An aspartate on a helix of the target, a Cro/C1-type HTH DNA-binding domain-containing protein from Desulfovibrionaceae, meets three side chains of the starting binder, a 118-residue nanobody. All structures and effects on binding described here come from computational prediction, and none from laboratory measurement.

Target sequence: MSAELFEQTVVEEICRIADEKEINHSQLAKAAFGDAEKSITRWRQIRLPRKTTGKPQALTVADTYRLCEGLGIELGTLMFRASERFKMKQTSPNIQSKNVLKTAPN

Starting nanobody: QVQLQESGGGLVQAGGSLRLSCAASGTDDDPNLMGWYRQAPGKERELVAGIKDYGSTNYADSVKSRFTISRDNAKNTVYLQMNSLKPEDTAVYYCAARFGVNGRYDYWGQGTQVTVSS

The two are predicted to dock like this:
Amino acid sequence: MSAELFEQTVVEEICRIADEKEINHSQLAKAAFGDAEKSITRWRQIRLPRKTTGKPQALTVADTYRLCEGLGIELGTLMFRASERFKMKQTSPNIQSKNVLKTAPN
Amino acid sequence: QVQLQESGGGLVQAGGSLRLSCAASGTDDDPNLMGWYRQAPGKERELVAGIKDYGSTNYADSVKSRFTISRDNAKNTVYLQMNSLKPEDTAVYYCAARFGVNGRYDYWGQGTQVTVSS
């Protein structure tokens, strides 16, 4: 599978761990990148396509490390979880459904 | 000021389909959870479906397999595809979004009426 799909899987796993820890996007961005409003934009640009390029900002190793610090996890833990989820995406027919992923309860 | 705008409601015969949409506006922040609740006359508001920004979904048992929730994170828009509609699906459907940290929805739409005739 493409490296871009793996990178997207890492970003998704960061979002999942944040949700498990009850850390929202604003809190994570500030914890990882500093207490400025531009930090929220920086995290958004990693998650979502930018208007100027139609692509997300690349997820650098340095930014991944900072996001892990913000989540309170080790980089190795994130990468292991992302690798396992990526393998399951490639082997499971349910990953291809229009209901992409499970949700937390309300 | 966050605003949620529902659309797509209406009158449909039993067995039919409707697609609801809801867009969040008024903020540069992103909701980590969006979803749909409904309220029938004389009943309490109940969860229909929810979806996380990483794609996980949750459904009420009464709508599982008939309803599908999806979202477009770039547009902060959530969709509810409702198939095989039954008269008991008749309700006001409310869009909701969570930007906070406590697992509860922070903002609610005005609601859109769905009426399923027998």

Numbering runs sequentially along each chain, without an antibody scheme. The aspartate, Asp19, forms salt bridges with binder Lys52 and Arg98 and a hydrogen bond with binder Tyr54. Elsewhere, binder Asp30 pairs with target Arg44 and Arg47, and binder Asp53 hydrogen-bonds to target His25. Each step edits the incumbent, the best binder so far, and edits carry forward only when the variant replaces it.

## Step 1: position 98

Changing arginine 98 to isoleucine is expected to weaken binding greatly. In CDR3, Arg98 forms a salt bridge with target Asp19, whereas the variant cannot be placed reliably. This lone edit suggests that the charge pair anchors the interface.

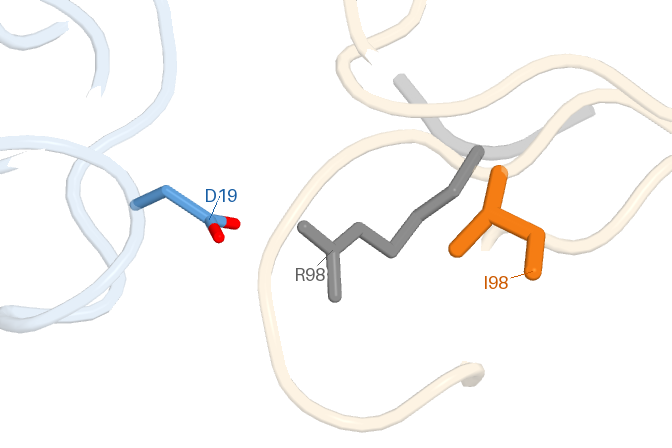
Arginine 98 to isoleucine beside target Asp19, with the old side chain gray, the new one orange and the target blue. In every panel, a dashed line is a polar contact in that particular model; the description keeps to bonds found in a majority of the models.

## Step 2: positions 50 and 101

Against the incumbent, glycine 50 to aspartate with valine 101 to alanine is predicted to bind better, and both edits are kept. Val101 rests against target Glu22, Asn24 and Gln27, which alanine only grazes, while position 50 makes no lasting contact in either form. The pose shifts, but the contacts do not explain the gain.

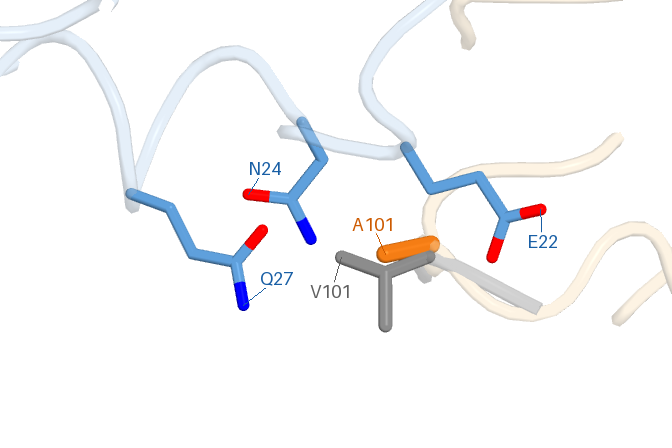
Valine 101 to alanine beside target Glu22, Asn24 and Gln27.

## Step 3: positions 30, 54 and 101

Aspartate 30 to tryptophan, tyrosine 54 to asparagine and alanine 101 to asparagine together sharply weaken predicted binding. No dependable pose emerges. Likely costs are Asp30's salt bridges and the Tyr54 ring, which lies along target Glu12, Cys15, Arg16 and Asp19.

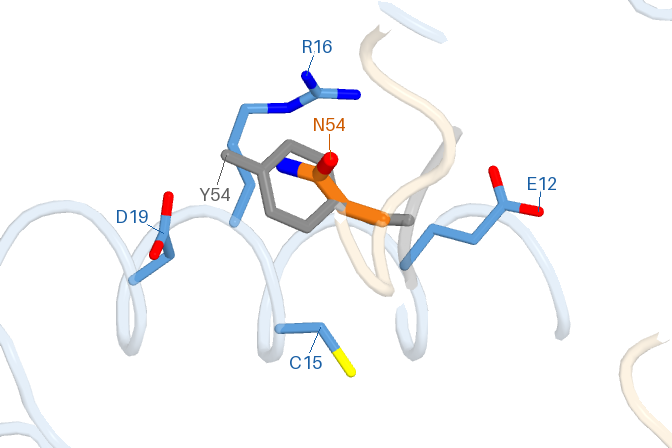
Tyrosine 54 to asparagine, overlaid on the earlier pose, with target Glu12, Cys15, Arg16 and Asp19.

## Step 4: positions 30, 53 and 57

Aspartate 30 to isoleucine, aspartate 53 to leucine and threonine 57 to methionine are expected to weaken binding severely. Placement becomes uncertain. Thr57 has no stable contact to lose, so suspicion falls on removing the two carboxylates that face target His25, Arg44 and Arg47.

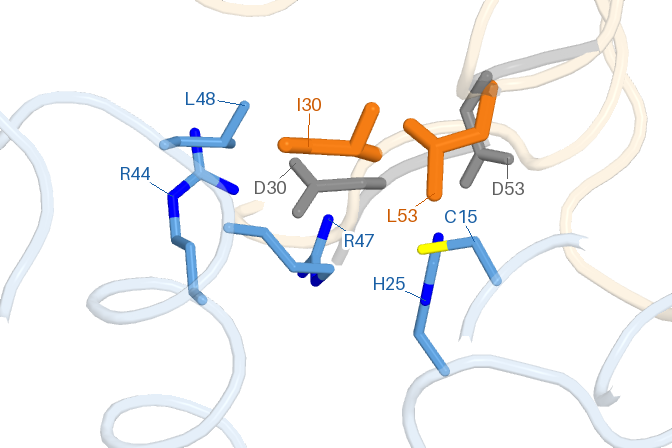
Aspartate 30 to isoleucine and aspartate 53 to leucine, overlaid on the earlier pose, with target His25, Arg44 and Arg47.

## Step 5: positions 29 and 56

Aspartate 29 to glutamate with serine 56 to aspartate is computed to outperform the incumbent, and replaces it. As the pose shifts, position 29 loses a hydrogen bond to target Ser26. Asp56 forms a salt bridge with target Arg16 where the incumbent's serine has no steady partner, which plausibly outweighs that loss.

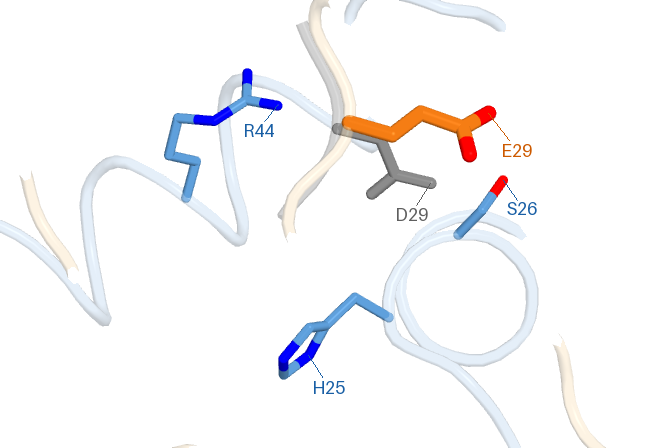
Aspartate 29 to glutamate near target His25, Ser26 and Arg44.

## Step 6: positions 98 and 101

Arginine 98 to glutamate and alanine 101 to glutamate greatly weaken modelled binding. The binder adopts a different pose, with Glu98 against target Lys102 and Glu101 touching target Asn24 and hydrogen-bonding to Ser26. The bridge to target Asp19 is gone, and an acid at position 98 would probably be repelled there.

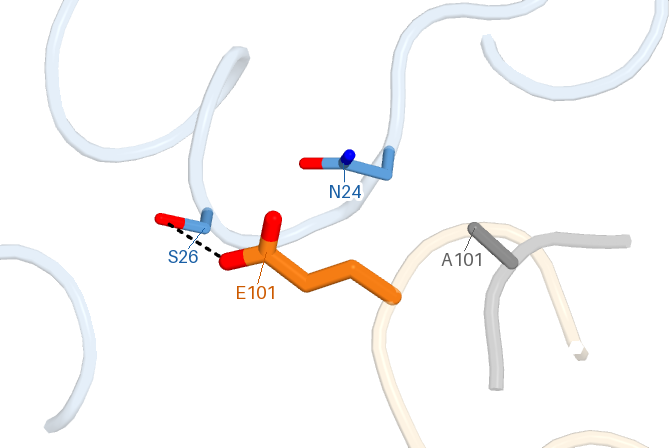
Alanine 101 to glutamate near target Asn24 and Ser26, with the old binder overlaid on the new pose.

## Step 7: positions 53 and 101

Aspartate 53 to leucine with alanine 101 to threonine is expected to weaken binding greatly. No reliable pose is found. Leucine cannot reproduce Asp53's hydrogen bond to target His25, although the threonine may also contribute.

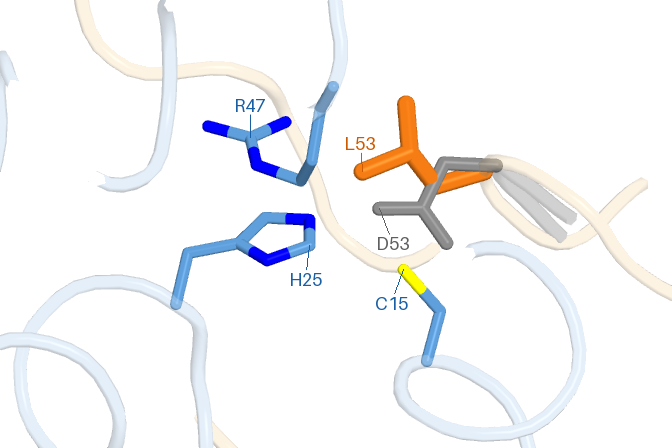
Aspartate 53 to leucine, overlaid on the earlier pose, with target Cys15, His25 and Arg47.

## Step 8: positions 53, 100 and 101

Relative to the incumbent, aspartate 53 to leucine, glycine 100 to leucine and alanine 101 to valine give far worse predicted binding. The pose is unresolved. The bond to target His25 is again forfeited, and Leu100 adds bulk where glycine just brushes target Asn24.

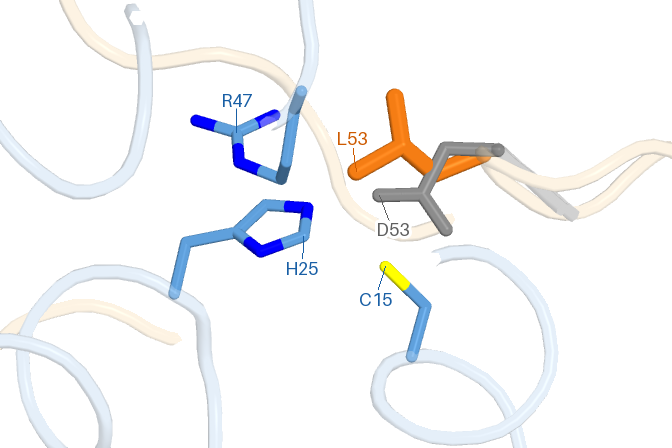
Aspartate 53 to leucine near target Cys15, His25 and Arg47, superposed on the earlier pose.

## Step 9: positions 28, 32 and 99

Aspartate 28 to serine, asparagine 32 to tyrosine and phenylalanine 99 to leucine strengthen predicted binding, and all three carry forward. In CDR1, Asn32 only skims target Asn24 and His25. Tyr32 packs against both, covers target Cys15, Ala18 and Asp19, and hydrogen-bonds to the Ile23 backbone. A broad ring with a polar tip seems to suit this partly nonpolar surface, though the edit is not isolated.

In the shifted pose, binder Glu29 gains a hydrogen bond to target Ser26 and binder Lys52 stops packing against Asp19. Position 28 loses its faint contact with target Arg44, and position 99 its backbone bond to target Asn24.

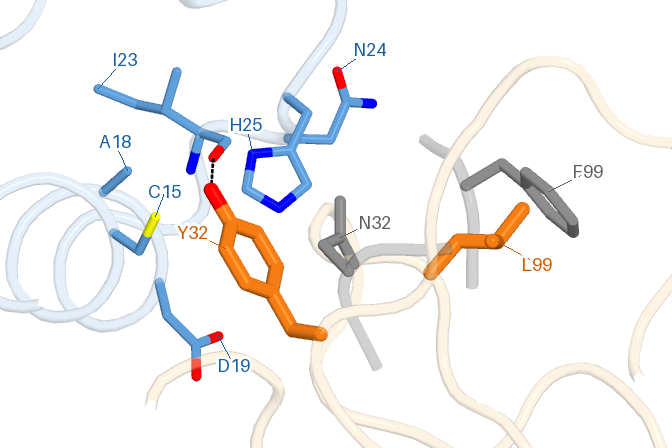
Asparagine 32 to tyrosine and phenylalanine 99 to leucine, with target Cys15, Ala18, Asp19, Ile23, Asn24 and His25.

## Step 10: position 33

Changing leucine 33 to alanine is expected to improve binding, and the variant becomes the incumbent. Neither side chain steadily touches the target. The pose shifts and binder Lys52 loses its salt bridge to target Asp19, so the contacts leave the gain unexplained; an indirect effect on CDR1 is possible.

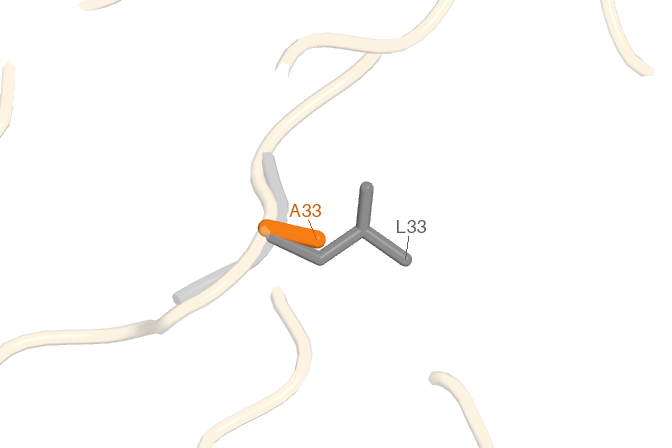
Leucine 33 to alanine, with the old binder overlaid on the new pose and no target residue near enough to draw.

## Step 11: positions 54 and 103

Tyrosine 54 to lysine with glycine 103 to tyrosine is predicted to bind far worse than the incumbent. The variant has no trustworthy pose. Lysine removes the ring from the target helix and may be repelled by its Arg16, while Tyr103 adds bulk near target Glu22.

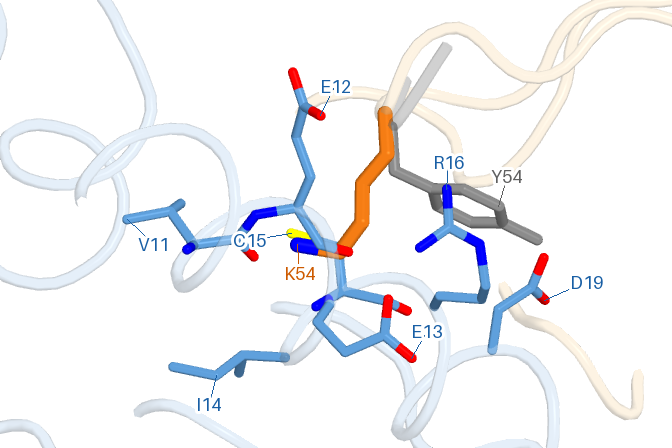
Tyrosine 54 to lysine, overlaid on the earlier pose, with target Glu12, Cys15, Arg16 and Asp19.

## Step 12: positions 53, 56 and 101

Aspartate 53 to threonine, aspartate 56 to glycine and alanine 101 to serine severely weaken computed binding. The binder cannot be placed with confidence, probably because CDR2 gives up the acids that engage target His25 and Arg16. Ala101 has little contact to lose.

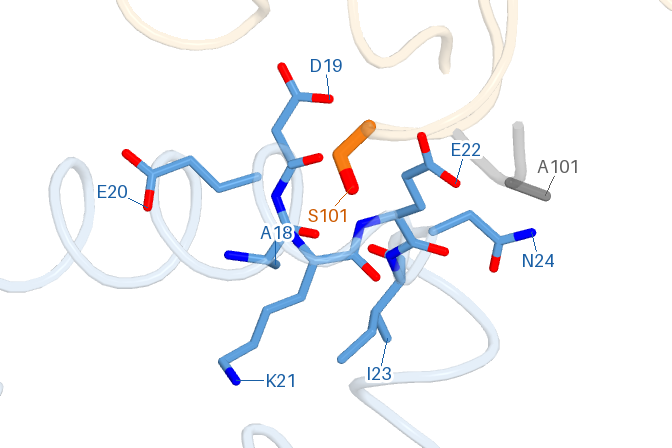
Alanine 101 to serine, overlaid on the earlier pose, with target Ala18 through Asn24.

## Step 13: positions 32 and 53

Tyrosine 32 to asparagine with aspartate 53 to tyrosine is expected to weaken binding greatly. Asn32 engages only target Asn24, while Tyr53 lies against target Cys15, His25 and Arg47, hydrogen-bonding to the last. In the shifted pose, binder Lys52 gains a bridge to target Glu22, but binder Asp56 loses its bridge to target Arg16. The new contacts apparently cannot repay the losses.

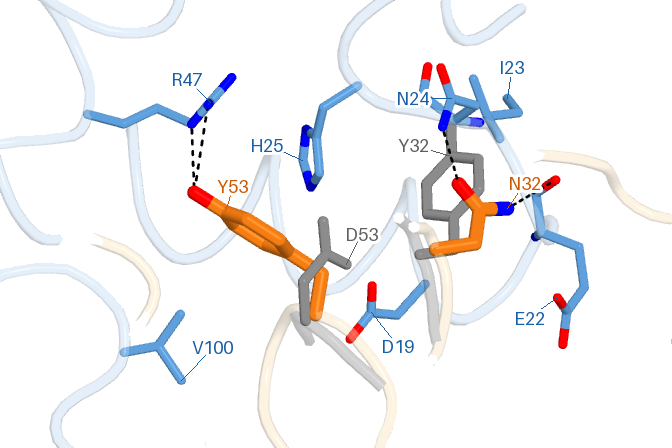
Tyrosine 32 to asparagine and aspartate 53 to tyrosine near target Asn24, His25 and Arg47, with the old binder overlaid on the new pose.

## Step 14: positions 29, 32 and 54

Compared with the incumbent, glutamate 29 to threonine, tyrosine 32 to methionine and tyrosine 54 to alanine give much poorer predicted binding. The pose shifts, and Thr29 retains only target Ser26. Met32 keeps some packing but lacks the bond to target Ile23, and Ala54 no longer reaches target Cys15 or Asp19. Binder Lys52 regains its bridge to Asp19, seemingly too little to compensate.

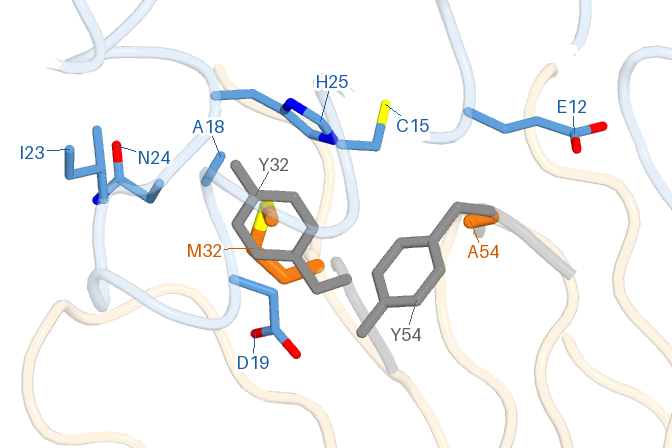
Tyrosine 32 to methionine and tyrosine 54 to alanine near target Glu12, Cys15, Asp19 and Ile23.

## Step 15: positions 53, 56 and 100

Aspartate 53 to leucine, aspartate 56 to serine and glycine 100 to leucine sharply weaken modelled binding. No pose is well supported. As in step 12, target His25 and Arg16 lose their acidic partners, and Leu100 may also crowd the target loop from Glu22 to Asn24.

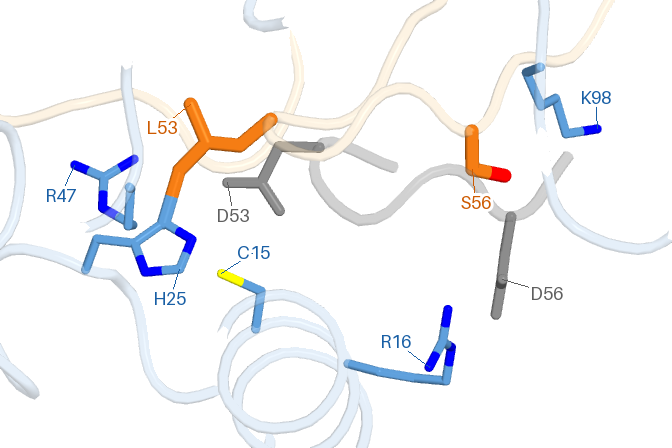
Aspartate 53 to leucine and aspartate 56 to serine near target Arg16, His25 and Arg47.

## Step 16: positions 29, 30 and 32

Glutamate 29 to aspartate, aspartate 30 to asparagine and tyrosine 32 to asparagine are expected to weaken binding. In a shifted pose, Asn32 makes only glancing contact where tyrosine packs broadly, and Asn30 holds just a hydrogen bond to target Arg47. Asp29 takes over the salt bridges to target Arg44 and Arg47, which may cushion the loss.

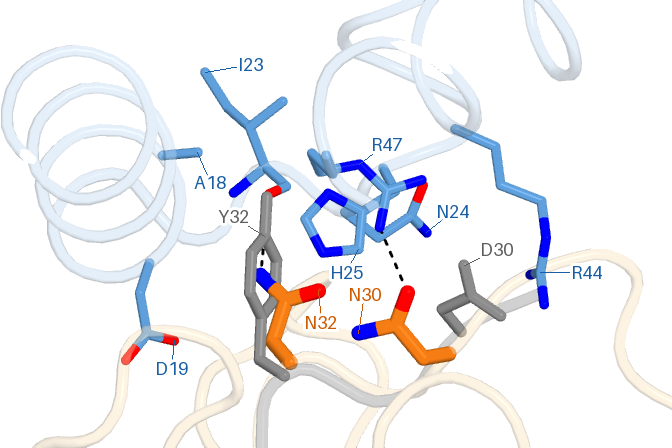
Tyrosine 32 to asparagine and aspartate 30 to asparagine near target Asn24, His25, Arg44 and Arg47.

## Step 17: positions 54 and 103

Tyrosine 54 to phenylalanine with glycine 103 to proline is computed to bind far worse than the incumbent. Phe54 preserves the ring's packing but loses the hydrogen bond to target Asp19, while binder Lys52 recovers its bridge there. The hydroxyl may therefore matter, although proline, still scarcely touching target Glu22, could instead strain CDR3.

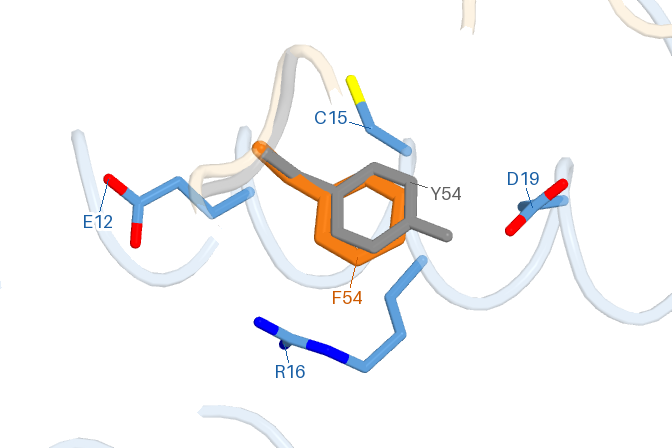
Tyrosine 54 to phenylalanine near target Glu12, Cys15, Arg16 and Asp19, with the old binder overlaid on the new pose.

## Step 18: positions 29, 54 and 100

Glutamate 29 to arginine, tyrosine 54 to phenylalanine and glycine 100 to serine greatly weaken predicted binding. No reliable pose results. The Tyr54 hydroxyl is again absent, and arginine probably cannot reproduce Glu29's hydrogen bonds to target Ser26 and the His25 backbone.

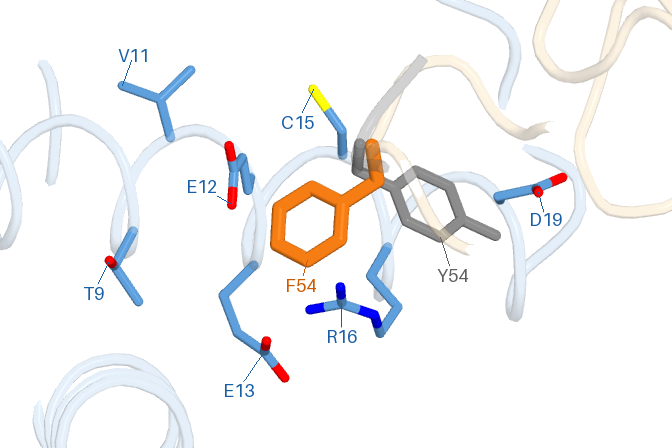
Tyrosine 54 to phenylalanine, overlaid on the earlier pose, with target Glu12, Cys15, Arg16 and Asp19.

## What the predictions favor

The best design is the incumbent from step 10, which combines the edits of steps 2, 5, 9 and 10. It is predicted to bind far better than the starting nanobody, through a confidently modelled interface.

Final nanobody: QVQLQESGGGLVQAGGSLRLSCAASGTSEDPYAMGWYRQAPGKERELVADIKDYGDTNYADSVKSRFTISRDNAKNTVYLQMNSLKPEDTAVYYCAARLGANGRYDYWGQGTQVTVSS

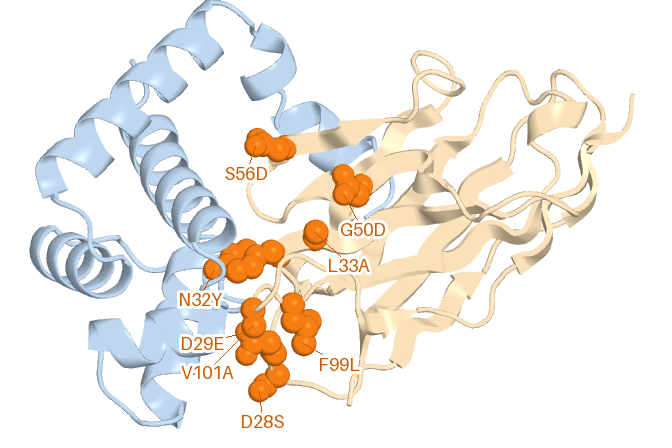
The final complex, with the target pale blue, the binder pale orange and side chains that differ from the start as orange spheres.

The predictions favor a binder that surrounds target Asp19 with an arginine at position 98 and tyrosines at 32 and 54, each tyrosine supplying both packing and a hydrogen bond. Around this core they favor acids: binder Asp30 for target Arg44 and Arg47, Asp53 for His25, Asp56 for Arg16 and, less certainly, Glu29 for Ser26. Alanine is preferred to leucine at position 33, despite making no steady contact.

The predictions argue against removing or reversing the charge at 98, replacing either tyrosine, or neutralizing those acids, especially Asp53. Only positions 33 and 98 are tested alone, so the other preferences are inferred from combined edits.